User: The target is a bacterial DM2 domain-containing protein.

Target sequence: MAETKKKTDGLNRPVQPSPELGAVVGTKPLTRAEVVSAMWAYIKKNSLQDPANKRDILADAKLAKVFGKDKVTMFEMNKLISPHLKPVG

Starting minibinder: SSEEEMMKELFETVRIEAEPMPDISFEELLEINKYIIKEFSEKNREYIIKTIRKIWEEAQKKRAQ

Predicted structure:
Amino acid sequence: MAETKKKTDGLNRPVQPSPELGAVVGTKPLTRAEVVSAMWAYIKKNSLQDPANKRDILADAKLAKVFGKDKVTMFEMNKLISPHLKPVG
Amino acid sequence: SSEEEMMKELFETVRIEAEPMPDISFEELLEINKYIIKEFSEKNREYIIKTIRKIWEEAQKKRAQ
């Protein structure tokens, strides 16, 4: 009876990652919060933040395909992933 | 370079996030930005959250008009 309300919340709304983003976060639908969490987990695991300037992300080959460039700020990153997310349904 | 400049970049990012998603809640908007907010000094956190709320309210107001 209360299950349907969860499906319409913005953070609980599933999105389909593009193939490029899927190489980083997985290809199955997930929520935007899960995408952001997975992106940061990948960045931390691979030490992709510039240690002298934490605002900068130094894209590896996979992230460069998502961002379209080799270095982005963490602010740009949030903007650049939005085109890689399509609503499910 | 300064934290003020970084805050301006954050606020512009939040506007871009809020405008195409008019049904996003304030809590959802904070959640997608929480990892970035954590990179700022704690002394600025209240100001940052208050300003994000103002941006969110402006996006809601555009929707209502």

Model: All structures and outcomes here are predicted, and none comes from a measurement.

User: The first trial changes the binder's Met21 to Val, Asp23 to Arg and Glu39 to Asp. What happens?

Model: In the binder's loop, Met21 grazes target Arg32 and Asp23 forms a salt bridge with target Arg13. Glu39, on helix 2, rests against target Lys54 and Met74. Together, the mutations are predicted to be harmless but bring no gain, so the starting design remains the template.

Val21 has no lasting contact, and Arg23 only skims target Asp9, Gly10 and Leu11. Asp39 pairs with target Lys54 and Arg55, while binder Pro22 gains a backbone hydrogen bond to target Arg32. Gains and losses may cancel.

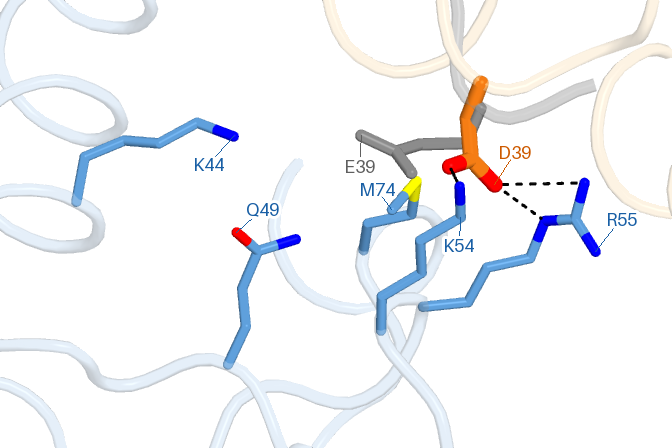
Glu39 to Asp near target Lys54, Arg55 and Met74, with the old side chain gray, the new one orange and target residues blue. Here and below, any dashes link polar atoms that lie close in one sampled model; only those that persist from model to model count as bonds in the text.

User: What about Ile48 to Val?

Model: Ile48, on binder helix 3, has no stable contact with the target. The mutation is predicted to be harmful and is dropped. No reliable bound structure emerges, so contacts cannot explain the result; the smaller side chain may weaken the binder's own packing.

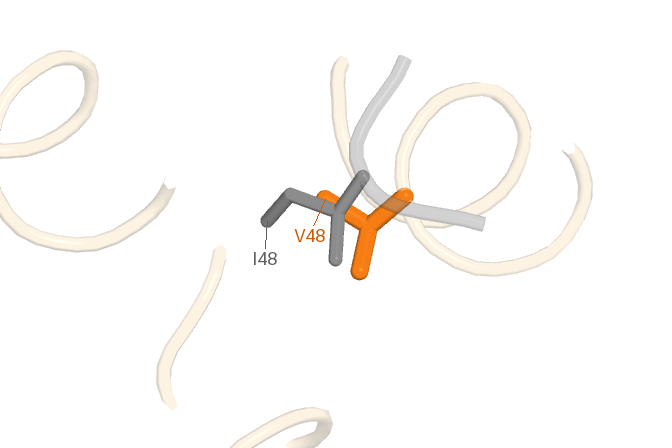
Ile48 to Val, with no target residue close enough to draw.

User: And Tyr35 to His?

Model: Tyr35, on binder helix 2, lies against target Ser37 and Trp40 and hydrogen-bonds to the serine. The variant outperforms the template in silico and replaces it. His35 touches both residues without that hydrogen bond, suggesting that a compact ring's fit matters more than the hydroxyl.

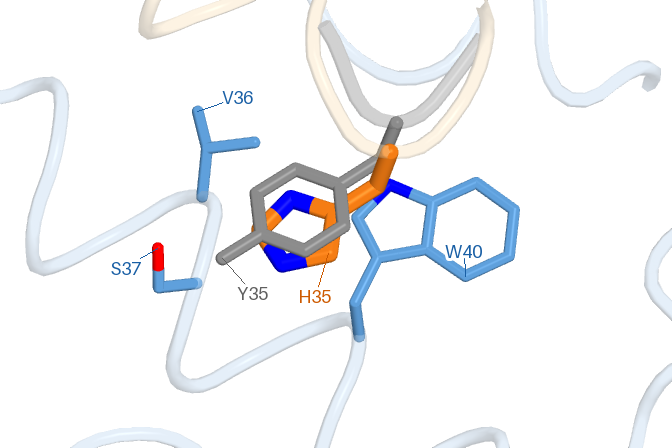
Tyr35 to His beside target Val36, Ser37 and Trp40.

User: How does Lys50 to Arg fare?

Model: Lys50, on binder helix 3, does not engage the target. The mutation is predicted to be tolerated, and the template stays. Arginine also finds no partner and keeps the positive charge, which probably explains the indifference.

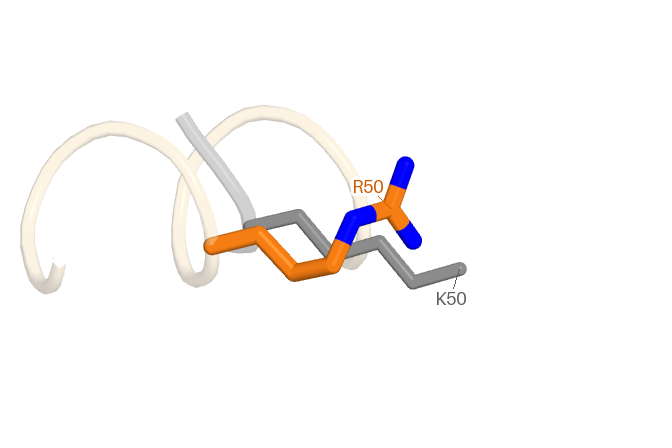
Lys50 to Arg, with no target residue in drawing range.

User: What does Met21 to Asp do?

Model: This binder loop methionine only brushes target Arg32. The mutation is expected to enhance affinity and joins the template. Asp21 forms a salt bridge with target Arg13, as does binder Glu28, and binder Asn33 gains a hydrogen bond to target Asn78. An acid plausibly suits these arginine-rich surroundings better than an underused hydrophobic chain.

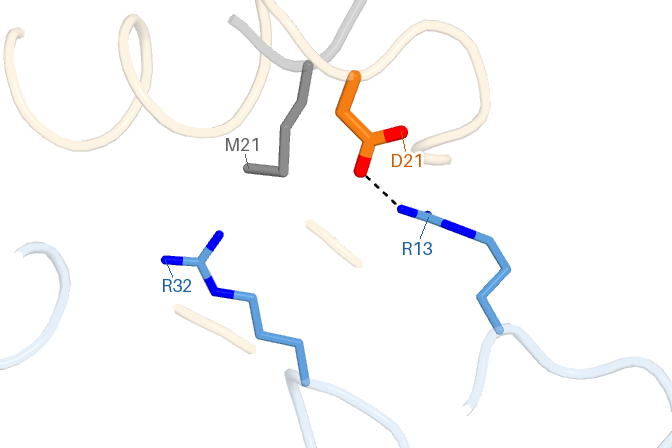
Met21 to Asp with target Arg13 and Arg32.

User: What happens with Ile24 to Trp?

Model: Ile24, in the same binder loop, makes glancing contact with target Arg13. Tryptophan is predicted to destabilize the complex severely and is not kept. It leans on target Arg32, and binder Asp21 loses its bridge to target Arg13. The bulky ring may displace the loop, so the lost bridge need not be the whole cause.

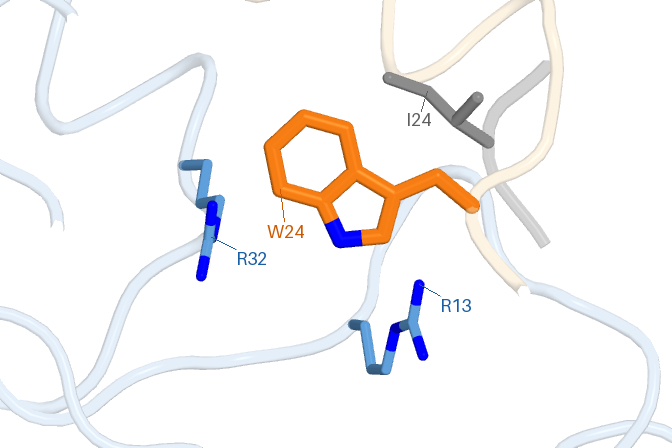
Ile24 to Trp near target Arg13 and Arg32.

User: And Thr13 to Ala?

Model: Thr13, on binder helix 1, lightly touches target Phe75 and Asn78. Alanine is predicted to be advantageous and is carried forward. It packs against Phe75, while binder Glu17 gains packing on Asn78. Binder Ile32 also gains contact with target Val36 and a backbone hydrogen bond to Asn78. A small, helix-favoring residue may let both helices settle more snugly.

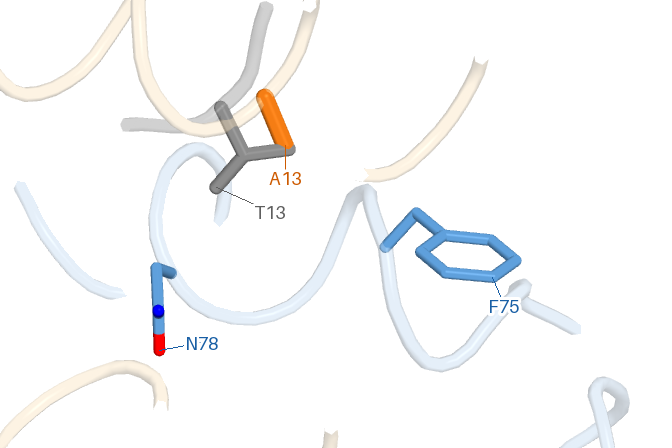
Thr13 to Ala beside target Phe75 and Asn78.

User: What about Ile16 to Lys, Lys38 to Gly and Lys61 to Arg together?

Model: Ile16, on binder helix 1, rests on target Lys79. Lys38 on helix 2 and Lys61 on helix 3 have no lasting target partners. The combination is predicted to stabilize the complex, and all three enter the template. None of the new residues holds a target contact, so the gain is unexplained and cannot be assigned to any one mutation.

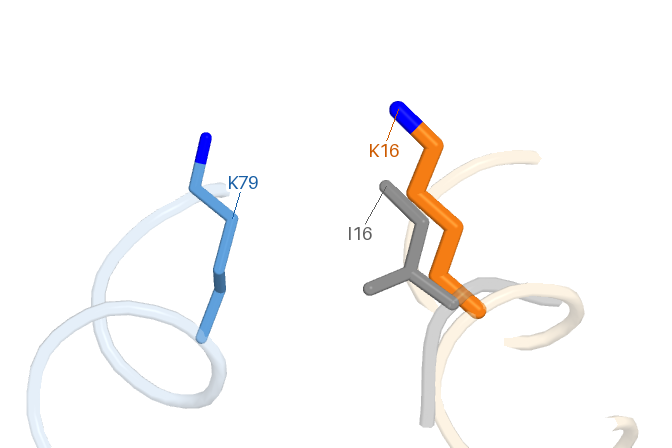
Ile16 to Lys with target Lys79.

User: How do Glu17 to Leu, Ile32 to Trp and His35 to Trp fare together?

Model: Glu17, on binder helix 1, touches and hydrogen-bonds to target Asn78. Ile32, on helix 2, lies against target Arg32 and Ala33, with a backbone hydrogen bond to Asn78. His35 meets target Ser37 and Trp40. This set is predicted to be highly damaging and is discarded.

Leu17 still touches Asn78 but loses the hydrogen bond. Trp32 keeps the backbone bond and contacts target Arg32, Val36, Asn78 and Leu85, while Trp35 meets target Val36 and Trp40. Crowding or the lost polar contact could be responsible, but the trial cannot separate them.

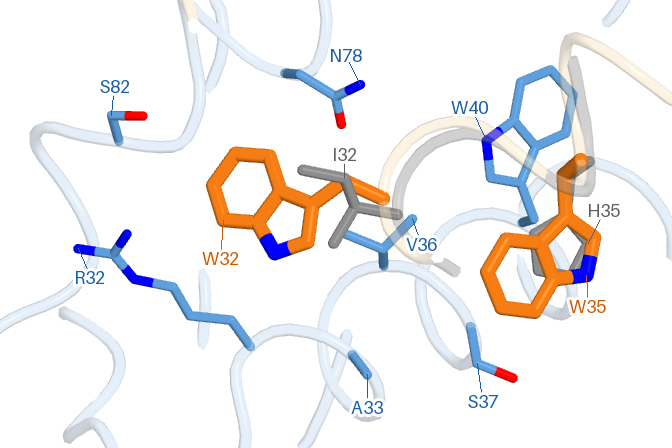
Ile32 to Trp and His35 to Trp among target Arg32, Val36, Trp40 and Asn78.

User: What about His35 to Arg?

Model: The binder's histidine ring sits against target Ser37 and Trp40. The variant greatly underperforms in silico, so histidine stays. Its binding arrangement is too uncertain to read contacts from, but a long, charged chain may fit poorly where a compact ring sat.

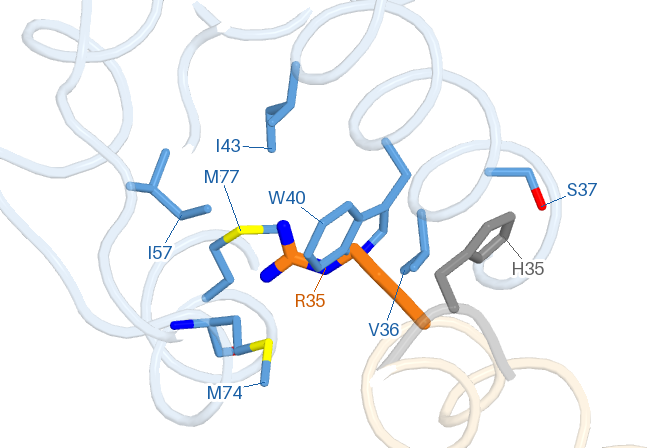
His35 to Arg, laid onto the template's pose, near target Val36, Ser37, Trp40 and Met74.

User: And Ile36 to Tyr?

Model: Ile36, on binder helix 2, nestles against target Trp40, Met74 and Phe75. Tyrosine is expected to reduce affinity sharply and is rejected. It touches target Val36, Trp40, Met74, Met77 and Asn78, hydrogen-bonding to Asn78 and the Met74 backbone. However, its Phe75 contact is gone, as is binder Ile32's backbone bond to Asn78. The larger side chain may wedge the helix out of position despite its extra contacts.

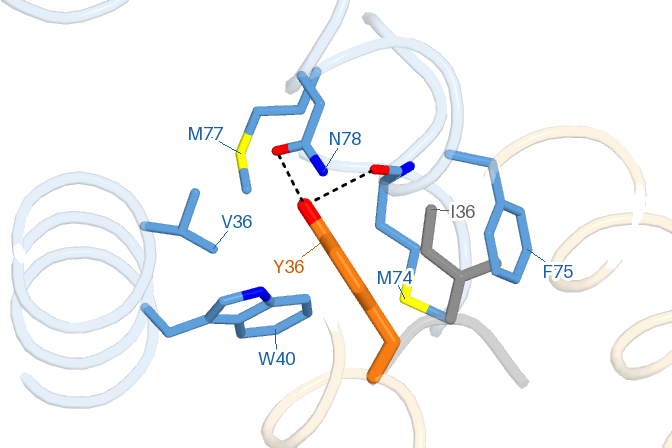
Ile36 to Tyr among target Trp40, Met74, Phe75 and Asn78.

User: What does Glu31 to Met do?

Model: Glu31, on binder helix 2, leans on target Ala33. The mutation is predicted to be neutral, leaving the template unchanged. Methionine makes the same contact, which apparently needs no charge.

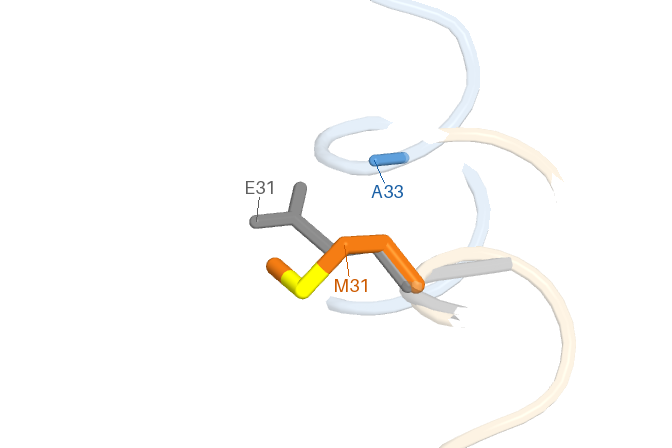
Glu31 to Met beside target Ala33.

User: How about Asp23 to Pro?

Model: In the current template, loop residue Asp23 only grazes target Arg13. Proline is predicted to be tolerated but is not adopted. It has no steady partner, and binder Asp21 and Glu28 both lose their bridges to Arg13. New packing may compensate: Glu28 meets target Gly10 and Leu11, and binder Glu31 also reaches Leu11.

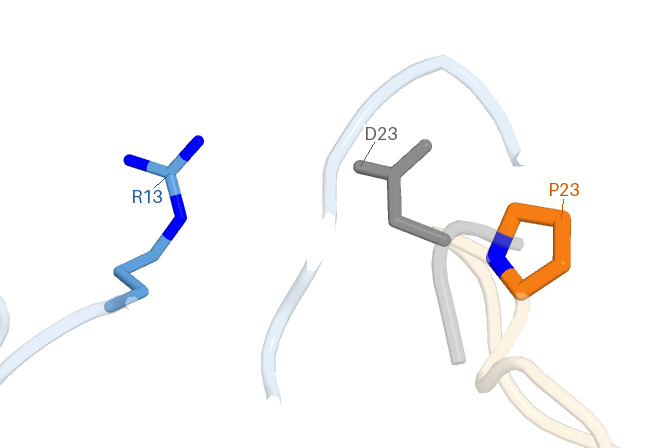
Asp23 to Pro near target Arg13.

User: And Lys34 to Thr?

Model: Lys34, on binder helix 2, just reaches target Ser37. The variant performs about like the template in silico and does not replace it. Threonine makes no lasting contact, suggesting that the original touch contributes little.

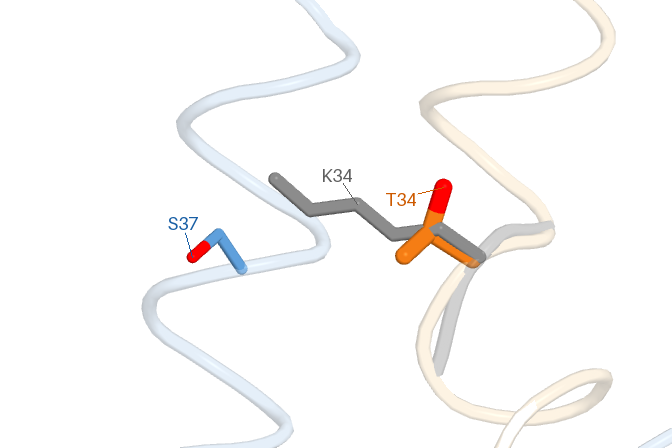
Lys34 to Thr near target Ser37.

User: What happens with Glu9 to Asn, Asp21 to Gly and Ile32 to Val?

Model: Glu9, on binder helix 1, pairs with target Arg55 and rests on target Phe75. Asp21 pairs with target Arg13, and Ile32 contacts target Arg32, Ala33 and Asn78. The trio is predicted to be very harmful and is dropped. No dependable complex emerges. Removing two acids and trimming a packing side chain may weaken several anchors at once, though no single mutation can be blamed.

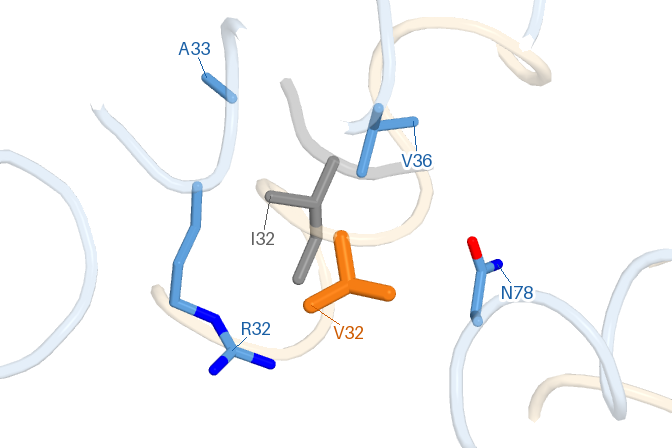
Ile32 to Val with target Arg32, Ala33, Val36 and Asn78.

User: What about Ile32 to Tyr?

Model: Binder Ile32 packs against target Arg32 and Ala33 and has its backbone bond to target Asn78. Tyrosine is predicted to destabilize the complex greatly, so the template stands. It keeps that bond and touches target Leu11, Arg32, Val36 and Asn78, but leaves Ala33. A large ring probably has an unsuitable shape for this site.

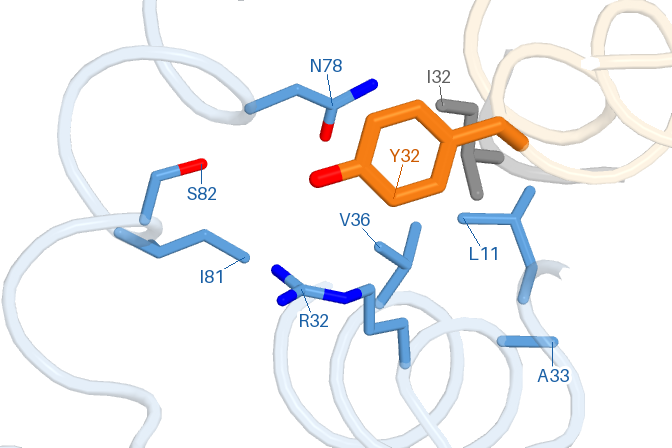
Ile32 to Tyr among target Leu11, Arg32, Ala33, Val36 and Asn78.

User: Which design is best overall, and what does this target want?

Model: The best carries Thr13 to Ala, Ile16 to Lys, Met21 to Asp, Tyr35 to His, Lys38 to Gly and Lys61 to Arg. It far outperforms the start in silico, with a confidently predicted interface.

Final sequence: SSEEEMMKELFEAVRKEAEPDPDISFEELLEINKHIIGEFSEKNREYIIKTIRKIWEEAQRKRAQ

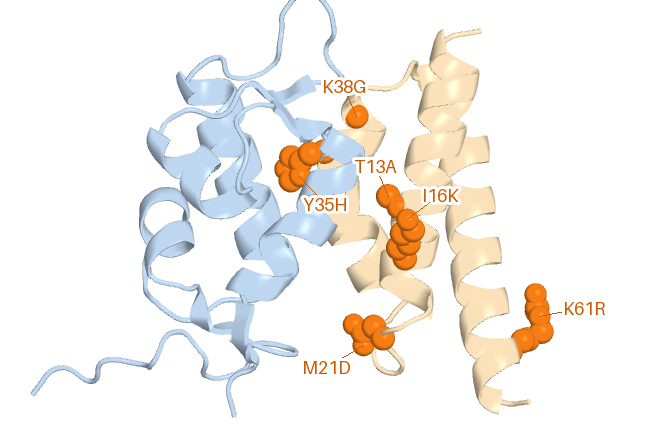
The final complex, with the target pale blue, the binder pale orange and side chains that differ from the start as orange spheres.

The predictions favor surrounding target Phe75 with nonpolar binder residues: Met6, Leu10, a small Ala13, Ile36 and Phe40. On binder helix 2, they favor isoleucine at 32 and 36 and a compact histidine at 35 against target Ser37 and Trp40.

Around this core, binder acids meet basic and polar target residues: Glu9 with Arg55, Glu17 with Asn78, Glu39 with Lys44, Gln49 and Lys54, and Asp21 and Glu28 with Arg13, although other packing may substitute for the Arg13 bridges. Binder positions 23, 31, 34 and 50 tolerate the replacements tried.

The predictions argue against tyrosine at binder position 32 or 36, tryptophan at 24, arginine at 35 and valine at 48. Overall, they favor a snug, mostly hydrophobic center with an acidic rim over larger side chains that merely touch more of the target.